# Mutating a minibinder against a Bosea TonB domain

Our target was a TonB C-terminal domain-containing protein from an unclassified Bosea, possibly just one domain of it.

Here is its sequence: MLLGFALVLAVTTPVVAQDRAFADAVRYVHDKVTACWNVPPAAAPTGTIVRIRFELDRDGGLIGAPVVLDQPLKAGVALLAESARRAVIRCAPYDGLKRHGALYPRWREIVLNFRQPD

We began with this 64-residue minibinder: MDEDEDEEYVILVREEPDGTRTIYIFVRRPDGVYAIGVYRISNKRVEINIGEDDYEEARRVLLA

Predicted complex (target, then binder):
Amino acid sequence: MLLGFALVLAVTTPVVAQDRAFADAVRYVHDKVTACWNVPPAAAPTGTIVRIRFELDRDGGLIGAPVVLDQPLKAGVALLAESARRAVIRCAPYDGLKRHGALYPRWREIVLNFRQPD
Amino acid sequence: MDEDEDEEYVILVREEPDGTRTIYIFVRRPDGVYAIGVYRISNKRVEINIGEDDYEEARRVLLA
């Protein structure tokens, strides 16, 4: 009994349970999009990154169309960018985020950095 | 359904030179540490890395 109380007090540093819950939300989106993304073979040089911005409602549904950032794109990355936009749409809705509704202000706007793998 | 085999999250908050704060999110797995997300307080924007395996940056942040 006494040990549990003292240990809990020692763990009350600035990183709180809310930040851990947000990390869970980030991981959920990361894993879901990774599974949805049909990586086009050699769409761009290895290591090329395209960035897709999108917004979600409180139920994890897409608001509007995802946007490709950093335009105009360099030649040769359009296929990578299109595959990334399609992955964001294909994964919708992100309804697992509903369990993190209190954190909606943090996940209502997301940017995904899609990296062309080998 | 239990998360017993799950990775451990590491959350780090750093102050940027412009006075804003950045929250880094890493996942520690048996095979390495992965930087999976960044949340920037100044613009309330979260960035998530898809297809990135750059654990060297994550290790430097964690060891600093």
């Amino acid at each position: 009994m006494l040990l549990g109380f003292a240990l809990v007090l020692a763990v009350t540093t600035p990183v709180v349970a809310q930040d851990r819950a947000f990390a869970d939300a980030v991981r959920y989106v990361h894993d879901k999009v990774t599974a949805c993304w049909n990586v086009p073979p050699a769409a761009a040089p290895t290591g090329t990154i395209v960035r897709i911005r999108f917004e979600l409602d409180r139920d994890g549904g897409l608001i509007g169309a995802p946007v490709v950032l950093d335009q105009p794109l360099k030649a040769g990355v359009a296929l990578l960018a299109e595959s990334a936009r399609r992955a964001v749409i294909r994964c919708a809705p992100y309804d697992g985020l509903k369990r993190h509704g209190a954190l909606y202000p943090r996940w209502r706007e997301i940017v995904l950095n899609f990296r062309q793998p080998d | 359904m239990d998360e017993d085999e799950d990775e451990e999250y590491v959350i780090l908050v750093r102050e940027e030179p412009d006075g804003t704060r950045t929250i880094y999110i890493f996942v520690r797995r048996p095979d390495g540490v992965y930087a999976i997300g960044v949340y920037r307080i100044s613009n309330k924007r979260v960035e998530i890395n898809i297809g990135e395996d750059d654990y060297e940056e994550a290790r430097r942040v964690l060891l600093a």

The site lay along a target helix, from Val16 to Thr34, and a neighbouring strand, from Glu109 to Gln116. The binder's fifth strand paired with that strand, while its sheet faced the helix. Every structure and binding effect you will hear about was computed, and none was measured.

Each mutant was built from, and compared with, the best design so far, which I'll call the template.

## Ile36→Met, Val46→Met and Ile50→Ala

Ile36→Met, Val46→Met and Ile50→Ala together probably made a worse binder. In the template, Ile36 on the fourth strand lay against the target's Val26, Arg27 and His30. On the fifth strand, Val46 met the target's Phe22 and Ile110, and Ile50 met its His30, Val33, Trp37, Leu112 and Phe114. The mutant could not be placed reliably. Alanine would leave much of that last patch uncovered, but I couldn't separate the three mutations.

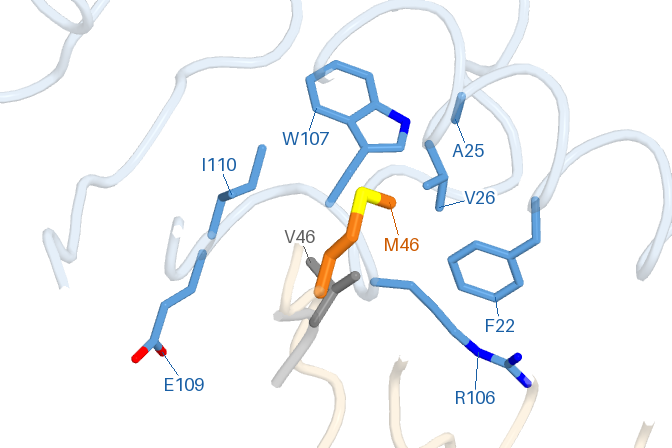
Val46→Met near the target's Phe22, Val26 and Ile110, with the old side chain gray, the new one orange and target residues blue. Here and below, any dashes link polar atoms that lie close in one sampled model; the discussion ignores those that don't recur across predictions.

## Val46→Leu

Val46→Leu, applied alone, yielded a predicted binder equivalent to the template. Leucine kept the contacts with the target's Phe22 and Ile110 and the backbone hydrogen bond to its Val111, and also reached its Val26 and Trp107. This hydrophobic pocket apparently had room to spare, though filling it brought no clear reward. We kept valine.

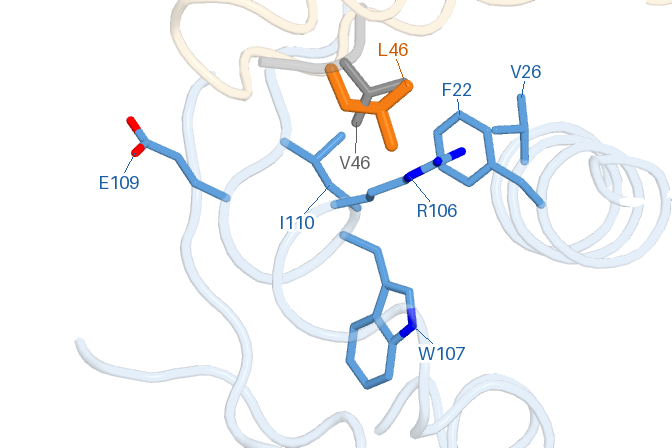
Val46→Leu among the target's Phe22, Val26, Trp107 and Ile110.

## Glu7→Lys

For Glu7→Lys, the prediction was essentially unchanged binding. Glu7, in a binder loop, had formed a salt bridge with the target's Arg27, whereas lysine found no lasting partner. That bridge seemed dispensable, perhaps because a flexible loop can turn an unsuitable charge toward water. The template stayed.

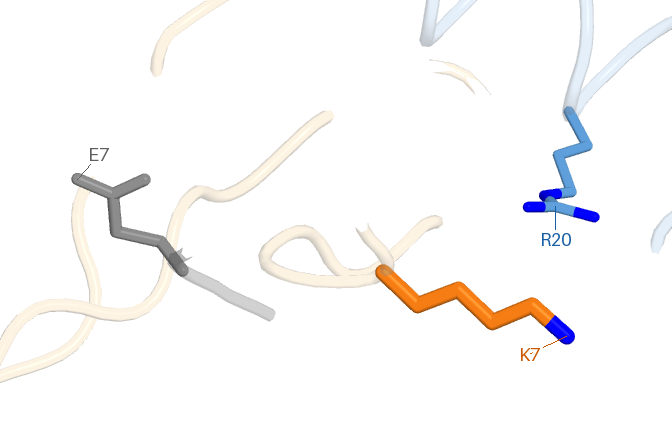
Glu7→Lys near the target's Arg20, with the old binder laid onto the new pose.

## Asp4→Tyr

Asp4→Tyr came out as a large predicted improvement on the template. Aspartate, on the first strand, had made no stable contact, but tyrosine rested against the target's Val16 and Arg20. An aromatic ring suits both a valine and the hydrocarbon stretch of an arginine.

The binder's Asp6 and Glu8 also gained salt bridges to Arg20, although Glu8 came near the target's like-charged Asp24. I inferred that the ring helped anchor this whole segment to the helix. This mutant became the template.

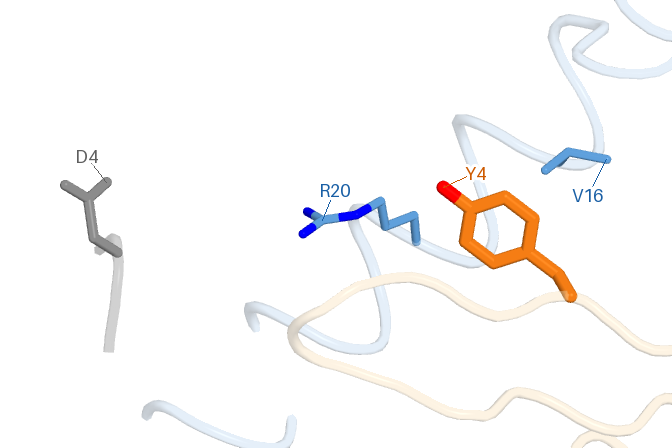
Asp4→Tyr beside the target's Val16 and Arg20, with the old binder laid onto the new pose.

## Val46→Ala, Ile50→Phe and Asp53→Leu

Val46→Ala with Ile50→Phe and Asp53→Leu probably gave a much worse binder. Alanine maintained the strand pairing but let go of the target's Phe22 and Ile110. Phenylalanine lost the target's Trp37 and the backbone hydrogen bond to its Arg115, while leucine gave up the salt bridge from loop residue Asp53 to that arginine. Any of these losses could have contributed, and we carried none of the mutations forward.

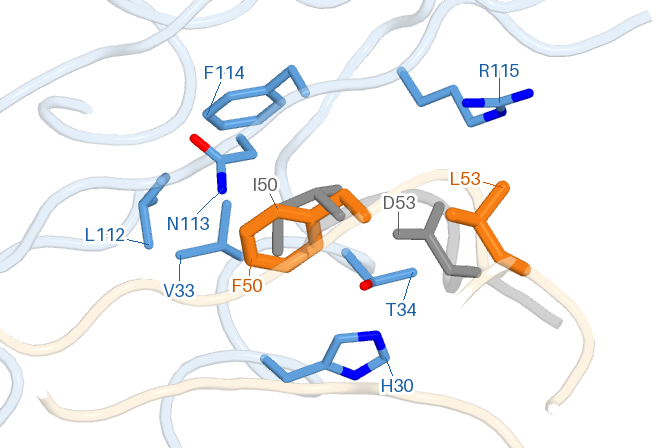
Ile50→Phe and Asp53→Leu near the target's His30, Val33, Phe114 and Arg115.

## Ile11→Leu, Val46→Leu and Asp53→Ile

Applying Ile11→Leu, Val46→Leu and Asp53→Ile yielded a binder predicted to match the template. On the second strand, Leu11 settled against the target's Asp19, which isoleucine had only grazed. Leu46 again reached the target's Val26 and Trp107, but Ile53 could not preserve the salt bridge to its Arg115. Gains and losses may have cancelled, or all may have been small. The template stayed.

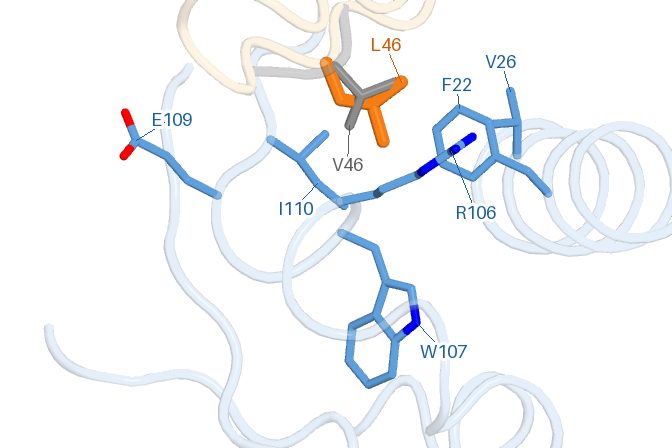
Val46→Leu near the target's Phe22, Val26 and Trp107.

## Gly51→Ser

Gly51→Ser was expected to weaken binding greatly. The binder's Gly51, in the loop just beyond the fifth strand, had only brushed the target's Arg115, yet the serine mutant had no trustworthy placement. The contacts didn't explain this. Perhaps the loop needed a backbone shape that glycine adopts easily, or had no room for a side chain. We kept glycine.

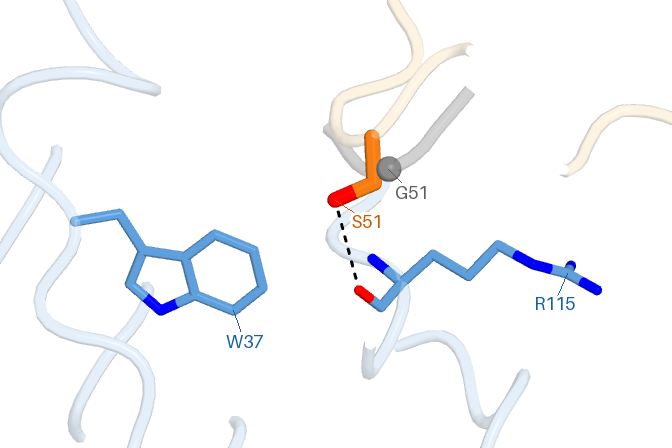
Gly51→Ser near the target's Trp37 and Arg115.

## Glu47→Leu

With Glu47→Leu, the calculation showed no real change from the template. This fifth-strand glutamate had made a salt bridge to the target's Arg51, a hydrogen bond to its Asn113 and contact with its Val111. Leucine simply leaned on Val111 and Asn113. Nonpolar contact may have compensated for the lost polar bonds, and we stayed with glutamate.

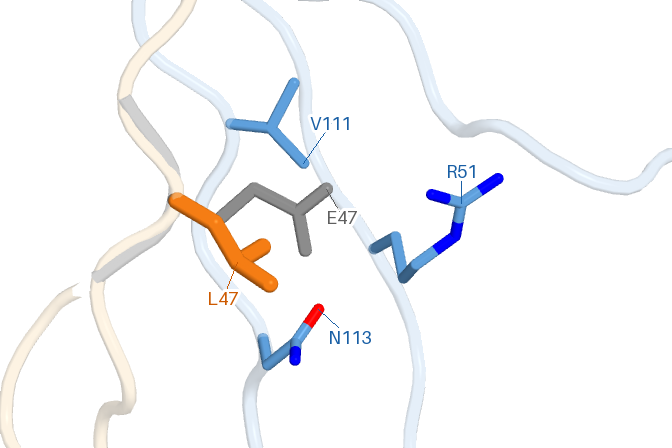
Glu47→Leu beside the target's Arg51, Val111 and Asn113.

## Asn49→Ala

Asn49→Ala was probably a neutral change. Asparagine, also on the fifth strand, had hydrogen-bonded to the target's Asn113, which alanine scarcely reached. Such a bond may be worth little when water can satisfy both partners. The template was retained.

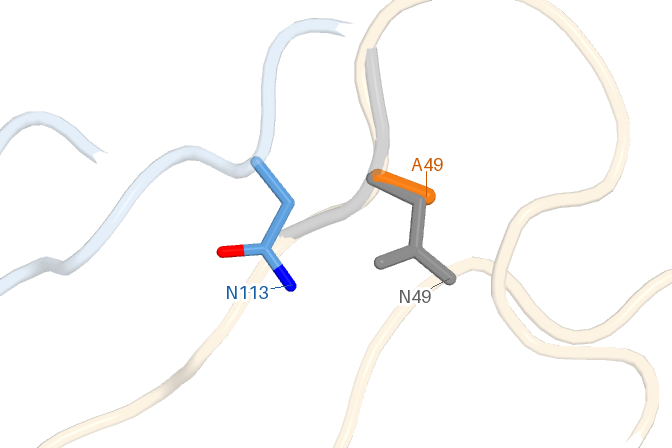
Asn49→Ala next to the target's Asn113.

## Glu8→Ile, Ile50→Arg and Glu52→Ser

Glu8→Ile, Ile50→Arg and Glu52→Ser, applied together, yielded a far looser predicted binder, with no dependable model of the complex. Glu8 had formed a salt bridge with the target's Arg20, while loop residue Glu52 had no regular partner. Arginine at 50 would put a charge into the largely hydrophobic patch around the target's Val33, Leu112 and Phe114. That was my main suspect, but it was never tested alone. We discarded the mutant.

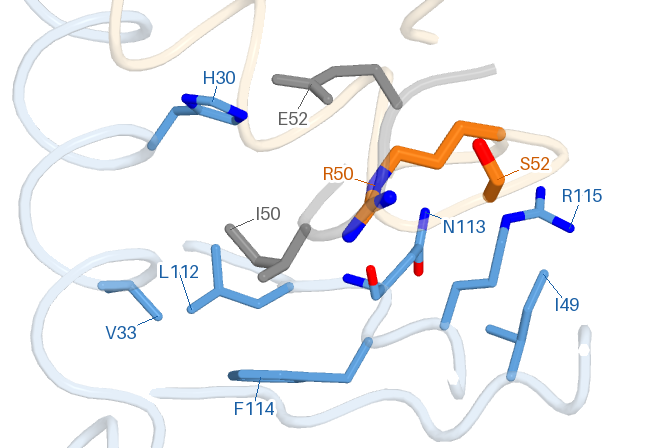
Ile50→Arg and Glu52→Ser near the target's Val33, Leu112, Phe114 and Arg115, with the mutant laid onto the template's pose.

## Ile36→Gly

The model suggested that Ile36→Gly weakened binding severely. Isoleucine had covered the target's Val26, Arg27 and His30, and glycine left that stretch of helix almost untouched. The binder's Ile48 also lost contact with the target's Ile110. Removing the side chain likely opened a gap, and glycine may have loosened the strand as well. Isoleucine stayed.

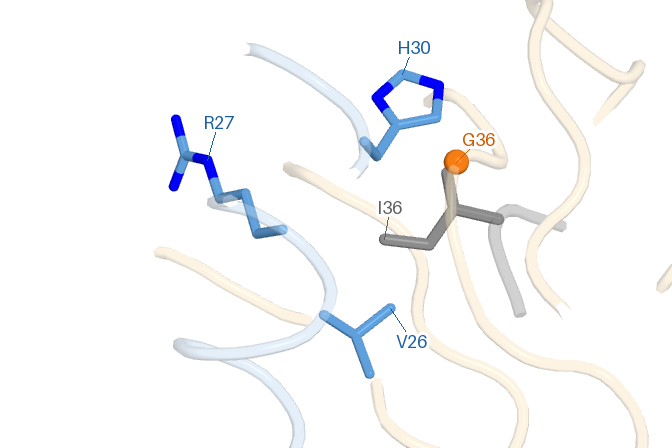
Ile36→Gly opposite the target's Val26, Arg27 and His30.

## Ile25→Val

Ile25→Val registered as a predicted step back from the template. On the third strand, valine still met the target's Ala23 and Val26 but no longer reached its Phe22. The binder's Glu8 and Tyr9 also lost their interactions with the target's Arg20. One missing carbon may have changed how the sheet sat on the helix, so we kept isoleucine.

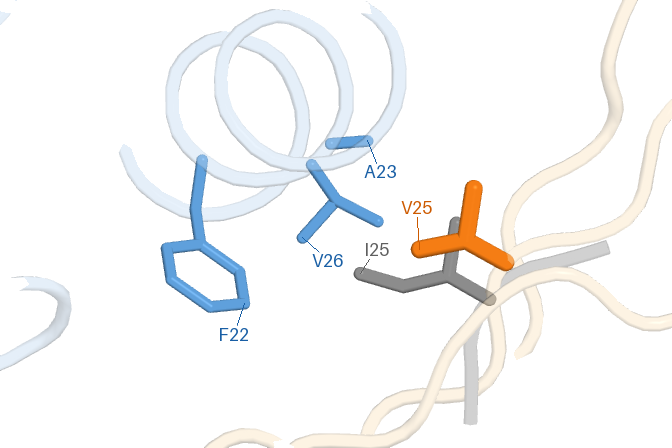
Ile25→Val facing the target's Phe22, Ala23 and Val26.

## Ile11→Leu, Val27→Glu and Val46→Leu

Ile11→Leu, Val27→Glu and Val46→Leu probably made a better binder. Leu11 lay against the target's Asp19 and Ala23, and Leu46 extended into its pocket as before. On the binder's third strand, Glu27 kept valine's contact with the target's Arg27 and added a salt bridge, despite lying near the target's Asp31. The binder's Glu8 and Tyr9 also gained polar bonds to that arginine.

Both leucines had appeared in an earlier neutral mutant, which pointed toward Glu27. However, that mutant had also lost Asp53, so the comparison wasn't clean. All three mutations entered the template.

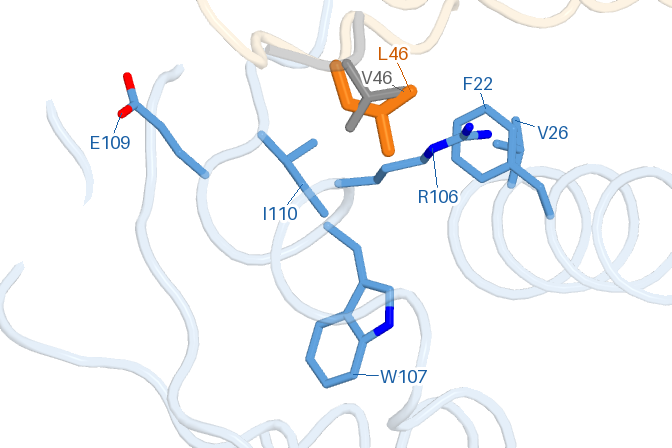
Val46→Leu beside the target's Phe22, Val26, Trp107 and Ile110.

## Glu47→Met

Glu47→Met, applied to this template, yielded about the same predicted binding. Methionine traded the polar bonds with the target's Arg51 and Asn113 for contact with its Val111. As with leucine, the position seemed to accept either chemistry. Glutamate remained.

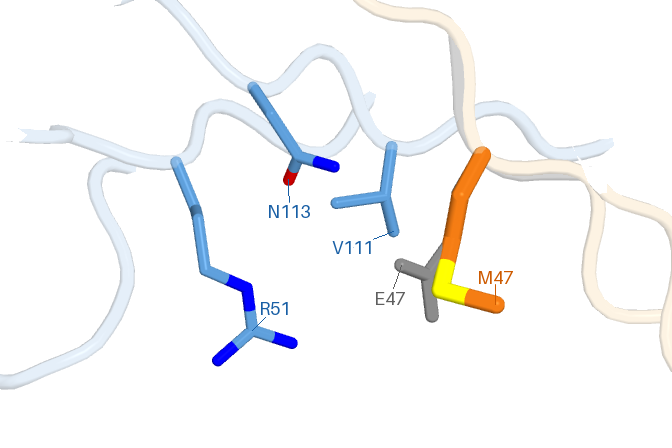
Glu47→Met beside the target's Arg51, Val111 and Asn113.

## Ala35→Leu, Val38→Lys and Lys44→Asp

Ala35→Leu, Val38→Lys and Lys44→Asp were together expected to strengthen binding. Positions 35 and 38, on the fourth strand, made no sustained target contact before or after. Position 44, on the fifth, only skimmed the target's Pro105 and Glu109, with aspartate also brushing its Arg106.

Elsewhere, the binder's Asp54 gained a salt bridge to the target's Arg115, and its Glu52 met the target's Pro117. The mutated residues' own contacts didn't account for the gain, which may have come through the binder's fold or charge distribution. We adopted all three.

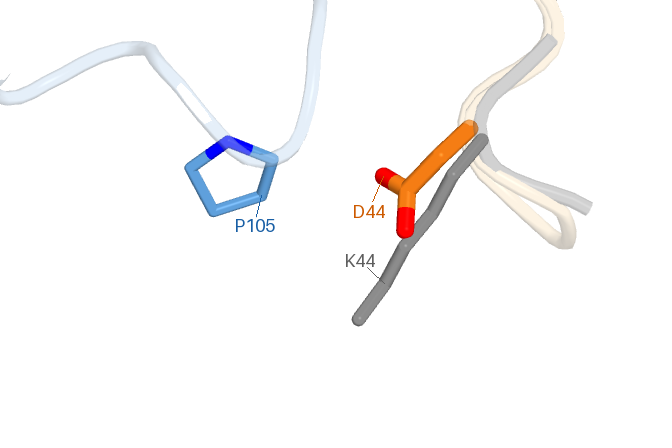
Lys44→Asp near the target's Pro105.

## Leu11→Ile, Tyr39→Phe and Leu46→Phe

Leu11→Ile, Tyr39→Phe and Leu46→Phe amounted to a large predicted regression. Position 11 shifted from the target's Asp19 to its Ala23. Phe39, on the fourth strand, kept the target's Phe22 but lost its Arg106. Phe46 actually touched more of the target, adding Ala25 and Arg106, while the binder's Glu47 lost its salt bridge. The ring may have crowded the pocket, or Tyr39's hydroxyl may have mattered, but neither was isolated. The template stood.

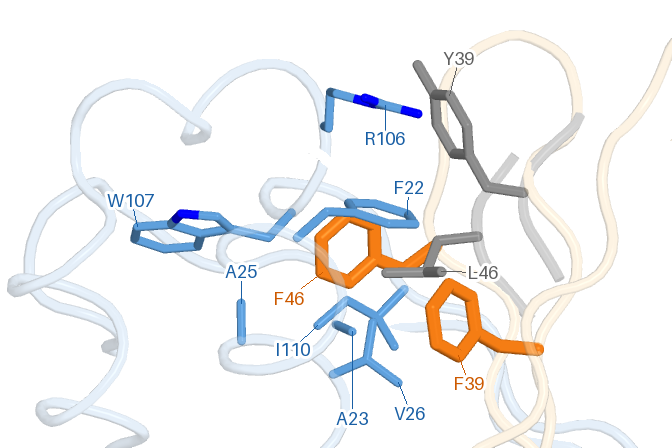
Leu46→Phe and Tyr39→Phe around the target's Phe22, Val26, Arg106 and Trp107.

## Ile48→Trp

Ile48→Trp probably made a far worse binder. In the middle of the fifth strand, isoleucine had nestled among the target's Val26, Val29, His30, Ile110 and Leu112. Tryptophan kept the backbone hydrogen bonds but lost His30, and the binder's Leu46 lost the target's Val26 and Trp107. The bulky ring seemed to disturb its neighbour's fit as well as its own. We kept isoleucine.

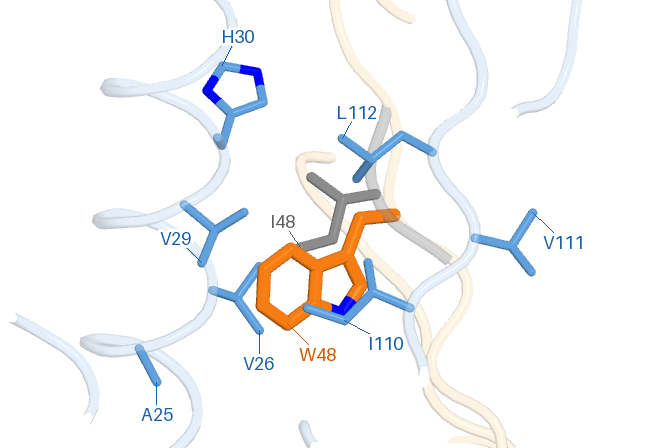
Ile48→Trp among the target's Val26, Val29, His30, Ile110 and Leu112.

## What this target wanted from a binder

The best design carried Asp4→Tyr, Ile11→Leu, Val27→Glu, Ala35→Leu, Val38→Lys, Lys44→Asp and Val46→Leu. It was predicted to bind far better than the starting design, with a confidently modelled interface.

Here is its sequence: MDEYEDEEYVLLVREEPDGTRTIYIFERRPDGVYLIGKYRISNDRLEINIGEDDYEEARRVLLA

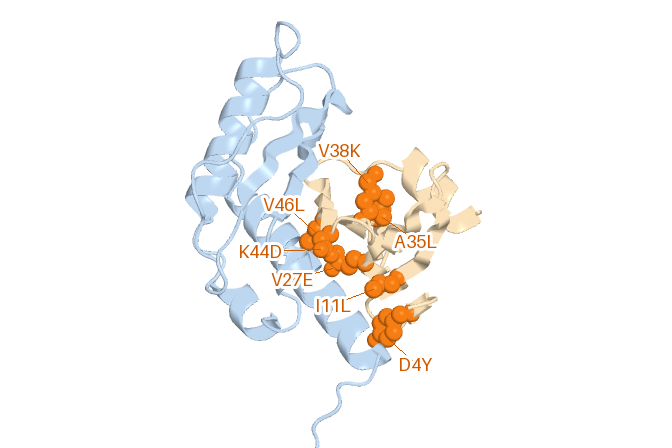
The whole final complex, with the target pale blue, the binder pale orange and side chains that differ from the start as orange spheres.

The predictions favored a binder strand paired with the target's Val111, Asn113 and Arg115, presenting medium-sized aliphatic side chains between helix and strand. That meant valine or leucine at binder position 46 and isoleucine at 48 and 50, although the evidence for 50 came only from combined mutations. Isoleucines at 25 and 36 covered the helix, and glycine was preferred at 51.

Around this core, the predictions favored tyrosine at binder position 4, against the target's Val16 and Arg20. The best design also offered acidic side chains to the target's Arg20, Arg27 and Arg115, though not every polar bond counted: binder positions 7, 47 and 49 tolerated losing theirs.

What the predictions discouraged was shrinking the binder's Ile25 or Ile36, adding a side chain at 51, or putting tryptophan at 48. Less certainly, they argued against alanine or phenylalanine at 46 and 50, and against a charge at 50.